# Nanobody mutations at a helical face of a STAS/SEC14 domain protein

The nanobody covered a mostly helical surface of a STAS/SEC14 domain-containing protein from Alphaproteobacteria, where charged residues bordered a hydrophobic patch of tryptophan and methionine. All structures and outcomes described here were computed from models of the interface, not measured.

Target sequence: MPVTWTISHPTRLVVALAKGEVGLKDIEAYLDAVMVAEALPYRKLFDTTAASIALSDTEMMTLGARIRAYIALGPIGPLAIAATSDESYWQARMFAVLAEADRPVKIFRKLSTARDWLEGQPPGGTAHLQPPASNDT

Starting nanobody: EVQLVESGGGVVQPGGSLRLSCAASGFTFSSHPMSWVRQAPGKGPEWVSSISKEGLIAMYADSVKGRFTISRDNSKNTLYLQMNSLRPEDTALYYCAKDYPPESKFERSSQGTLVTVSS

Co-folded model of the target and the binder:
């Protein structure tokens, strides 16, 4: 499968890895898995550093609309996208514009910096649960 | 050989409008995203806006959002930039570029068109 993922409930972290040629159906399968796992509020790392993502404008808009529709289901967690090439970096920026969902989104050229940034973000899902804590408002 | 020819620049008062055009040849225009970049005198290049190959998705620098509109006509191999509510800070040489600009640098491959906004 061109997109594989892991979902960690203890750490409230989703890691998706894209490899090779990636199409709309591959990304939709990933999003379905996140929905089924109730992991929308989790921190998410989407690694495209080894991928070629070939989406038309219409397909990109379909993904964006799908993400925006998730807002009705609850909070959506922070997203880090690792994208090495100029083409994939700007595609990720285009996606971020289309998929605005009132959450931090940041795009990185290196996986390591994406991971570091994401580790500094809230674990996700805690807004509904009033987390105990160290940095609650 | 890729050729990009800009036009539509000029002198305008603050609050004015201009429409820039970029005529493209030497490549399959409809297969490539396109960008506008500007360079103010004595400064480095600054990305302004980009548009997807099919023209359905546009992105803008924060400094121009709500004032500038990028568009394209793939049947005419032409890229456009409608600039409204112009400010003195928009004074620059404007040029179009094939594809999205690289993060670390921009290289100008055309003469551009000069926009001067003077009070």
């Amino acid at each position: 499968m061109p997109v594989t993922w892991t979902i960690s409930h203890p750490t409230r972290l989703v890691v998706a890895l894209a490899k090779g040629e990636v199409g709309l159906k591959d990304i939709e399968a990933y999003l379905d898995a996140v929905m089924v796992a109730e992991a929308l509020p989790y921190r998410k790392l989407f690694d495209t550093t080894a991928a070629s993502i070939a989406l038309s404008d219409t397909e990109m808009m379909t993904l964006g609309a799908r993400i925006r529709a998730y807002i009705a289901l609850g909070p959506i967690g922070p997203l880090a996208i690792a994208a090495t090439s100029d083409e994939s970096y700007w595609q990720a920026r285009m996606f971020a514009v289309l998929a605005e969902a009132d959450r931090p989104v940041k795009i990185f050229r290196k996986l390591s910096t994406a991971r570091d940034w994401l580790e500094g973000q809230p674990p996700g899902g805690t807004a509904h649960l009033q987390p105990p804590a160290s940095n609650d408002t | 050989e890729v050729q990009l020819v800009e036009s539509g620049g000029g002198v305008v008062q603050p609050g004015g409008s201009l429409r820039l055009s970029c005529a493209a040849s030497g490549f399959t225009f409809s297969s490539h995203p396109m960008s506008w970049v500007r360079q103010a005198p004595g400064k480095g290049p600054e990305w302004v806006s980009s548009i997807s190959k099919e023209g359905l998705i546009a992105m803008y620098a924060d400094s121009v959002k709500g004032r500038f509109t990028i568009s394209r006509d793939n049947s005419k191999n032409t890229l456009y930039l409608q600039m409204n509510s112009l400010r003195p800070e928009d004074t620059a040489l404007y040029y179009c570029a094939k594809d999205y600009p690289p993060e670390s640098k921009f290289e100008r491959s055309s003469q551009g068109t000069l926009v001067t906004v003077s009070s």

Numbering is sequential along each chain rather than by an antibody scheme, and all mutations were in the binder. Initially, its second complementarity-determining loop (CDR2) surrounded target D57, while binder I57 and M59 lay on the hydrophobic patch around target W90 and M94. CDR3 reached target W90, M94 and R109. This design was the first reference, the running best on which each mutant was built and judged.

## The loops at target D57 and W90

Y100F/E103D, in CDR3, left the modelled interface about the same. Binder F100 covered target W90 and M94 as tyrosine had, suggesting that the hydroxyl was dispensable. Binder D103 kept the salt bridge to target R109 and added a backbone hydrogen bond to target D86, but approached its like charge.

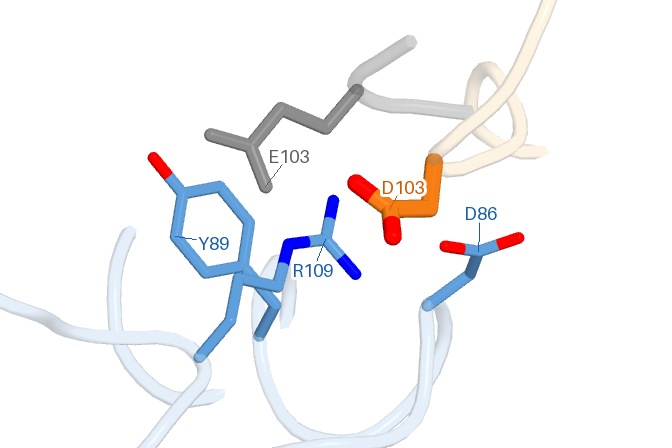
E103D beside target D86, Y89 and R109, with the old side chain gray, the new one orange and target residues blue. Dashes in these pictures mark polar contacts in a single prediction; the description keeps to bonds found in a majority of the models.

With E54D, in CDR2, the modelled interface deteriorated. Glutamate had packed against target D57 and hydrogen-bonded with it despite their shared charge. The shorter aspartate kept only the unfavorable proximity, and binder L56 also lost its backbone bond to that residue.

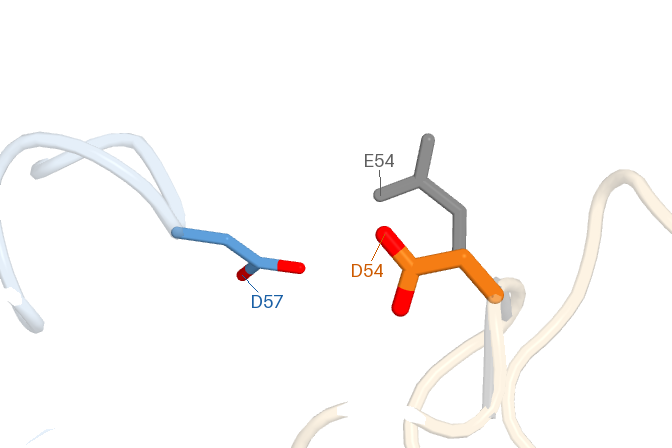
E54D near target D57, with the old binder laid onto the new pose.

L56I/P102I made the modelled interface deteriorate. Binder I56 still rested on target D57 and M61 but lacked leucine's backbone hydrogen bond, perhaps because branching near the backbone disturbed CDR2. Position 102 only grazed target D86 with either side chain, though neither mutation was tested alone.

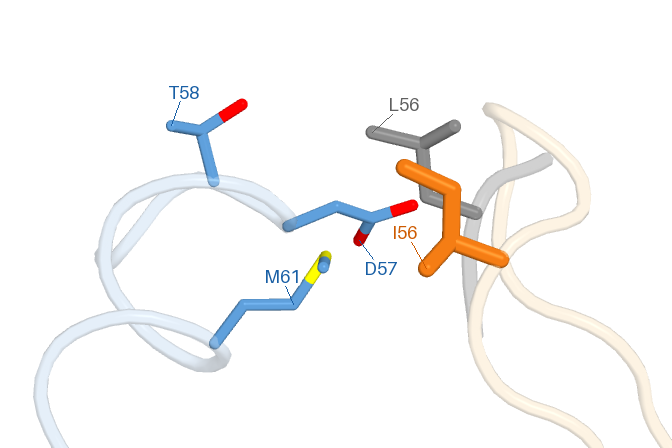
L56I with target D57, T58 and M61.

The modelled interface deteriorated with P101W, in CDR3. Tryptophan reproduced proline's packing and backbone bond to target W90, while binder E103 stopped packing against target R109. The contacts explained little, but proline's rigidity may have helped shape the loop.

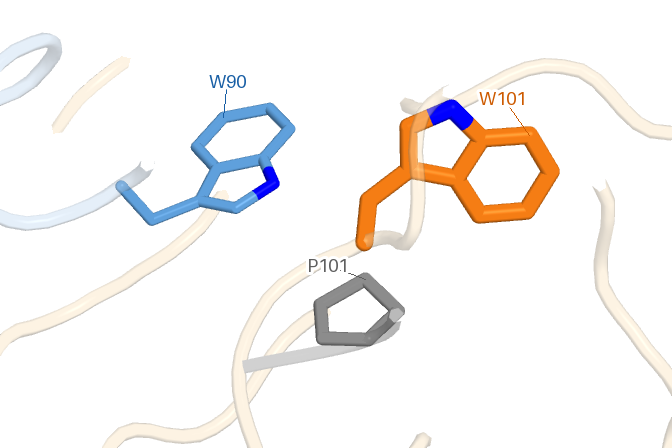
P101W beside target W90.

## Around target D86, E87 and M94

P33Y/S104R improved the modelled interface greatly and became the reference. Neither original residue had held a steady target contact. In CDR1, Y33 now lay against target E87, W90 and M94 and hydrogen-bonded to E87, a natural fit for an aromatic ring with a polar tip. In CDR3, R104 formed a salt bridge with target D86. Binder K53 also paired with target E87, while binder W47 and Y100 lost their packing on target W90. This mutant alone could not divide the credit.

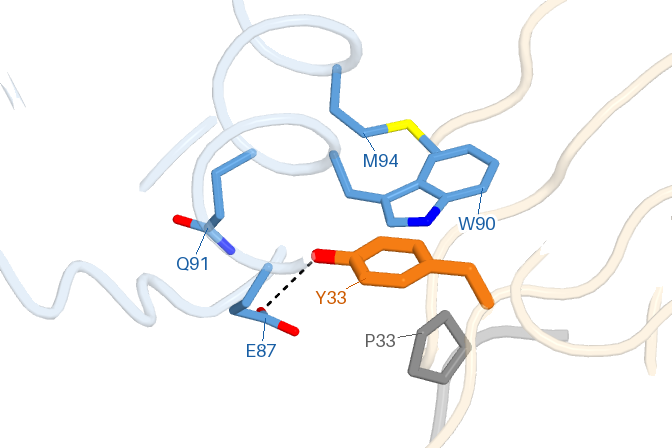
P33Y among target E87, W90, Q91 and M94.

Y33V caused a large deterioration of the modelled interface. Valine reached only target M94, giving up the contacts with E87 and W90. As a single mutation, it showed how much the reference depended on tyrosine here.

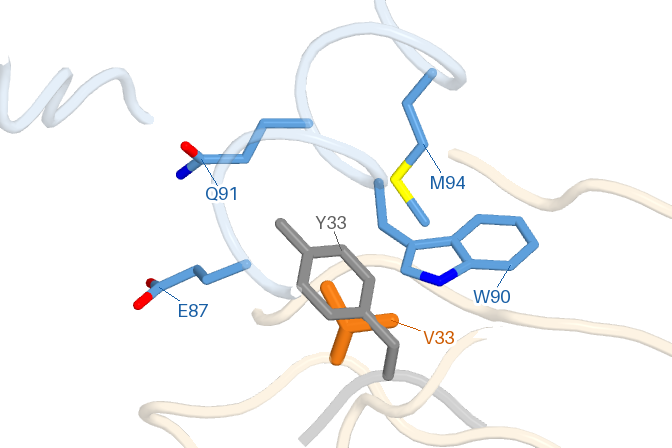
Y33V with target E87, W90, Q91 and M94.

With Y33D/P101H, the modelled interface deteriorated sharply. Binder D33 scarcely reached target W90 and M94, and a negative charge probably suited neither that patch nor target E87. Binder H101 gained a hydrogen bond to target E87 and packing on D86, but binder K53 lost its salt bridge.

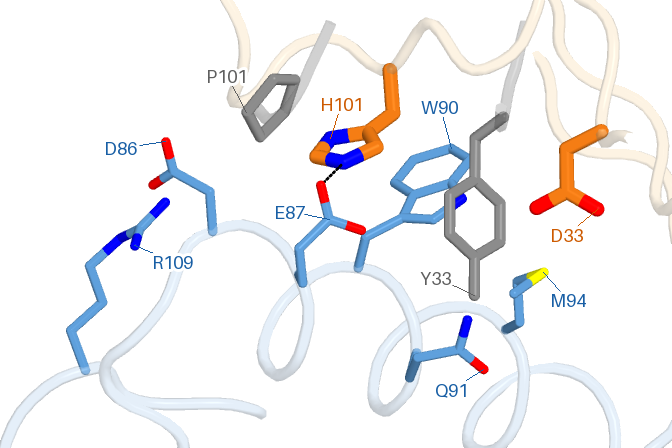
Y33D/P101H with target D86, E87, W90, Q91, M94 and R109.

## The charged rim at target D57, R93 and R109

L56N/M59D made little difference to the modelled interface. Binder N56 kept the backbone bond to target D57 but left M61. Binder D59 traded methionine's packing on target W90, R93 and M94 for a salt bridge with R93. Gains and losses may have balanced, even though binder Y33 let go of target E87.

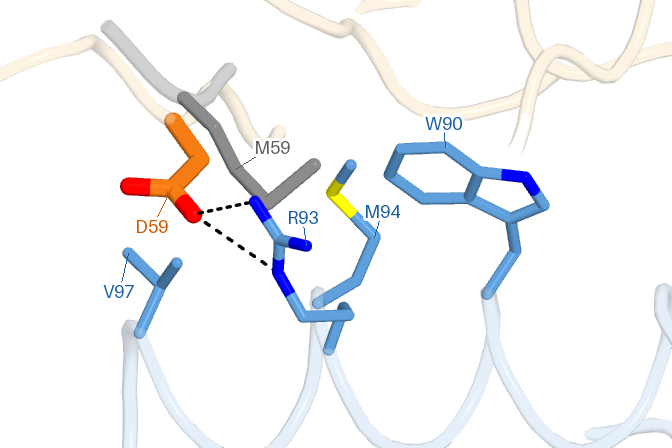
M59D with target W90, R93, M94 and V97.

The modelled interface held steady with E54A. Alanine could not make glutamate's hydrogen bond to the backbone of target D57, but it still packed there and bonded through its own backbone. Removing the charge repulsion plausibly offset the loss.

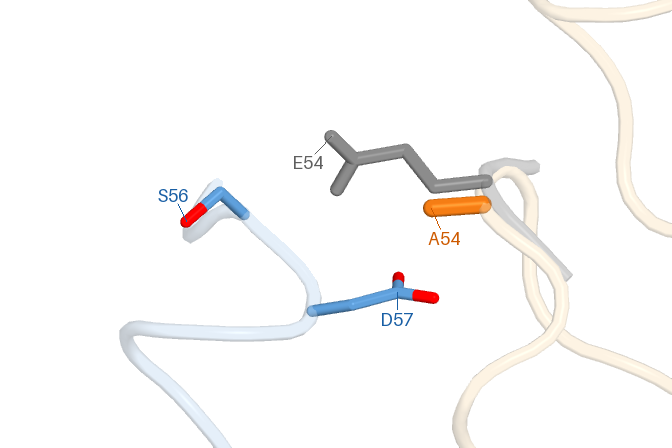
E54A beside target S56 and D57.

A58I/E103W led the modelled interface to deteriorate. Binder position 58, just past CDR2, remained at the margin of contact. Binder W103 lay against target Y89 and R109 but could not replace the salt bridge to R109, and binder Y33 lost its hydrogen bond to target E87. Either loss may have contributed.

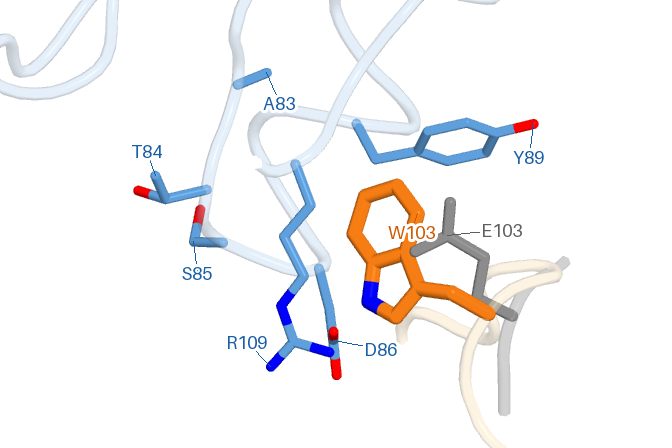
E103W with target residues including D86, Y89 and R109.

After E54Y, the modelled interface deteriorated. Tyrosine only brushed target D57, losing glutamate's hydrogen bond and packing. Alanine had stayed against that residue whereas aspartate had not, so a close fit seemed to matter more here than charge.

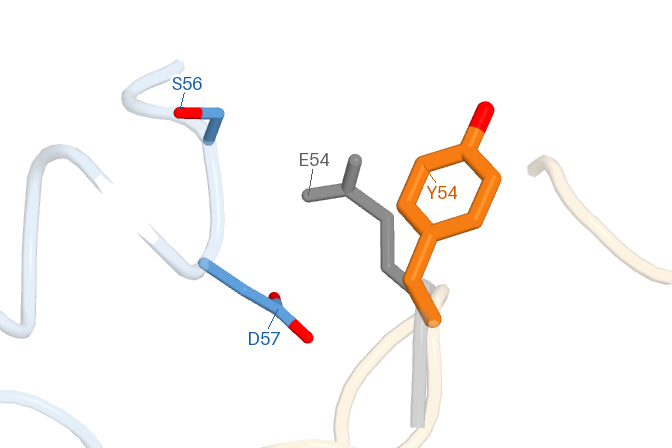
E54Y beside target S56 and D57.

R104Q improved the modelled interface and was carried forward as the reference. Glutamine gave up the salt bridge to target D86 and only skimmed R109, while binder E103 lost its packing on target Y89. These contacts did not explain the gain, but the result pointed to Y33 as the likely source of the earlier improvement.

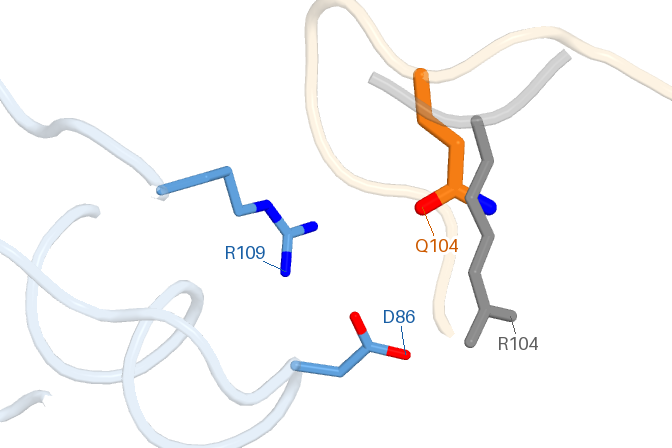
R104Q with target D86 and R109.

## From target D57 to E87 and Q91

K53R/E54A brought a steep deterioration of the modelled interface. Binder R53 kept the salt bridge to target E87, and binder A54 behaved as before, but binder Y33 lost both its hydrogen bond and its packing with E87. The earlier tolerance of E54A cast suspicion on arginine.

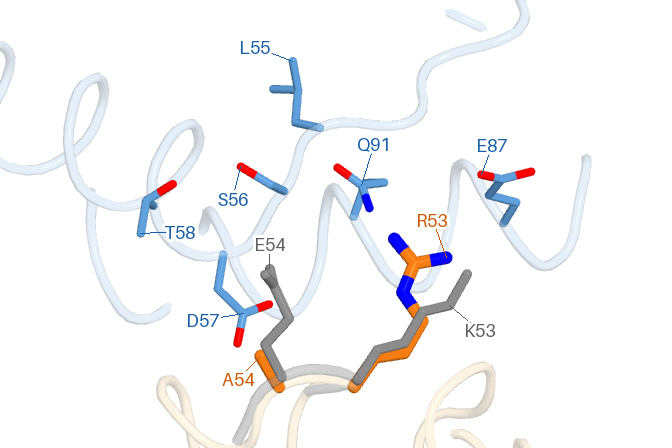
K53R/E54A with target residues including D57, E87 and Q91.

With K53R alone, the modelled interface deteriorated severely. This time arginine made only glancing contact with target D57 and E87, without lysine's salt bridge, and binder Y33 again parted from E87. The bulkier charged group may have kept the two binder residues from sharing that glutamate.

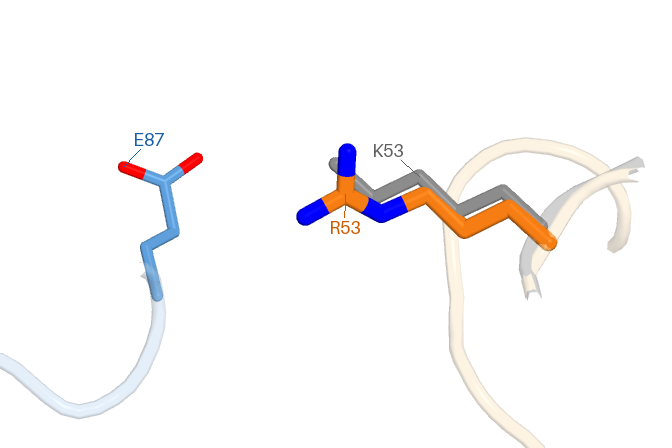
K53R near target E87.

The modelled interface deteriorated greatly with S52G, in CDR2. Serine had hydrogen-bonded to target D57 and packed against M94, and glycine hardly touched either. Neighboring binder residues gained backbone bonds, but binder Y33 detached from target E87, suggesting that serine also helped hold the loops in place.

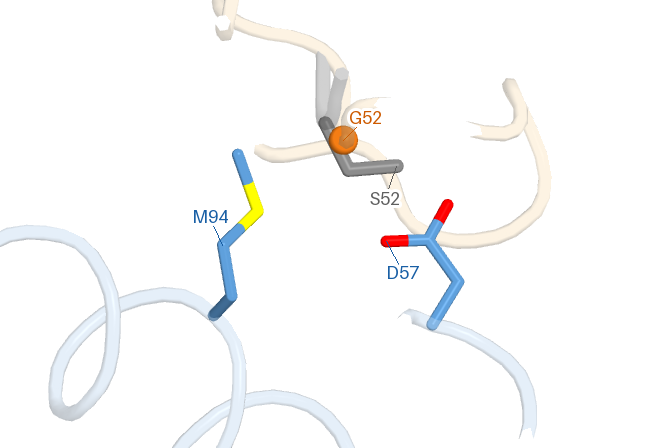
S52G with target D57 and M94.

E54A/Y100L left the modelled interface essentially unchanged. Binder A54 again held target D57 through packing and a backbone bond. Binder Y100 by now made only faint contact with target W90, as did leucine, so there was probably little to lose.

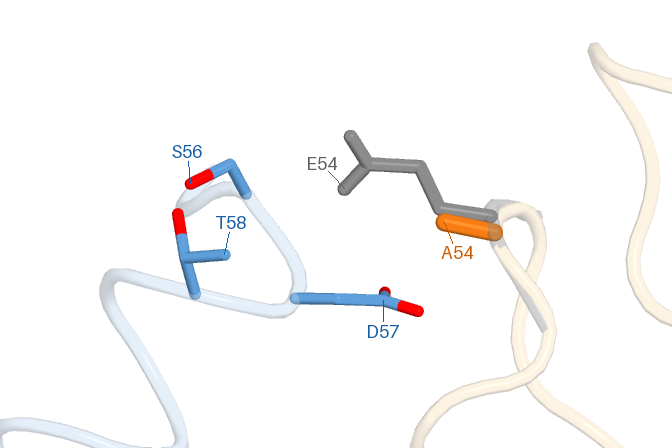
E54A with target S56, D57 and T58.

Y33L made the modelled interface deteriorate sharply. Leucine preserved the packing on target W90 and M94, but lost the packing on E87 and the hydrogen bonds that tyrosine made to E87 and Q91 in this reference. Hydrophobic contact alone appeared insufficient.

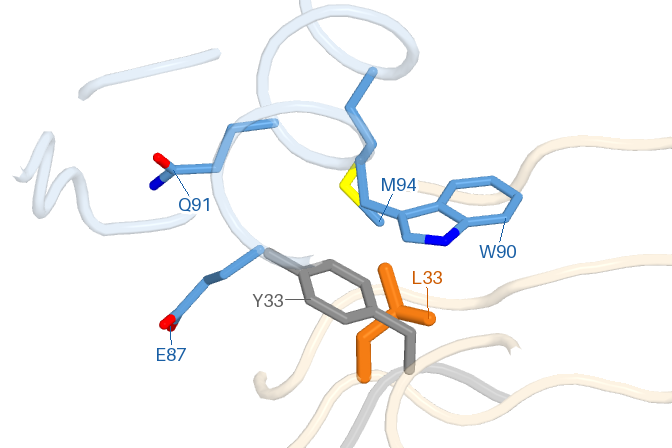
Y33L among target E87, W90, Q91 and M94.

With K53R/Q104R, the modelled interface deteriorated by a wide margin. Binder R53 kept the salt bridge to target E87 and bonded to the backbone of target L55, while binder R104 regained its bridge to target D86. Yet binder Y33 lost its hydrogen bond to target E87, as in every K53R mutant. Both arginines had fared worse in single comparisons, so both may have contributed.

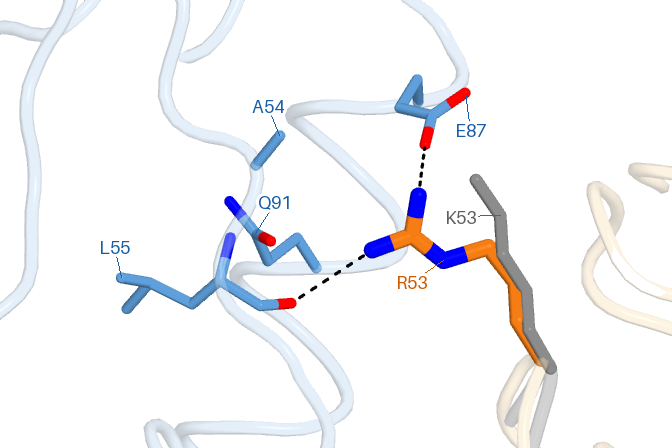
K53R with target A54, L55, E87 and Q91.

## The whole interface

The best design carried P33Y/S104Q relative to the start. Its modelled interface was greatly improved and was predicted with confidence.

Final nanobody: EVQLVESGGGVVQPGGSLRLSCAASGFTFSSHYMSWVRQAPGKGPEWVSSISKEGLIAMYADSVKGRFTISRDNSKNTLYLQMNSLRPEDTALYYCAKDYPPEQKFERSSQGTLVTVSS

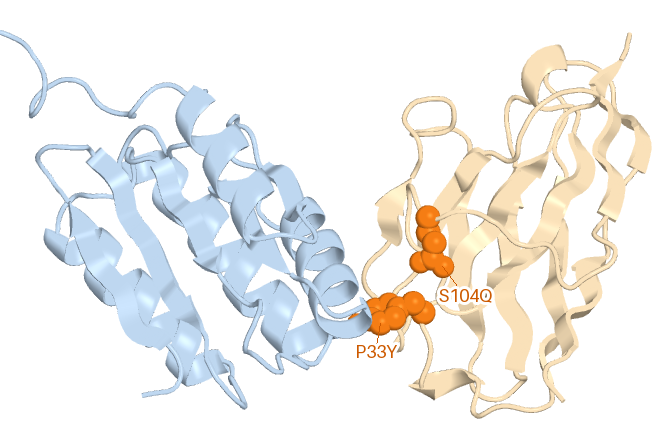
The final complex, with the target pale blue, the binder pale orange and the side chains that differ from the start as orange spheres.

The predictions favored a binder that covered target W90 and M94 while satisfying the polar residues around them. Tyrosine at binder position 33 did both, with lysine at 53 sharing target E87 and serine at 52 bonding to target D57. Binder I57 and M59 supplied hydrophobic packing, although aspartate at 59 was tolerated alongside L56N. In CDR3, the models preferred proline to tryptophan at 101 and glutamine to arginine at 104. An acid at 103 paired with a target arginine, initially R109 and finally R93.

Binder position 54 accepted glutamate or alanine, and 100 tolerated phenylalanine or leucine in double mutants. The predictions disfavored aliphatic side chains at 33, glycine at 52, arginine at 53, and aspartate or tyrosine at 54. Added salt bridges were no guarantee of improvement, whereas every large deterioration included the loss of the hydrogen bond between binder Y33 and target E87, a loss that only L56N/M59D absorbed.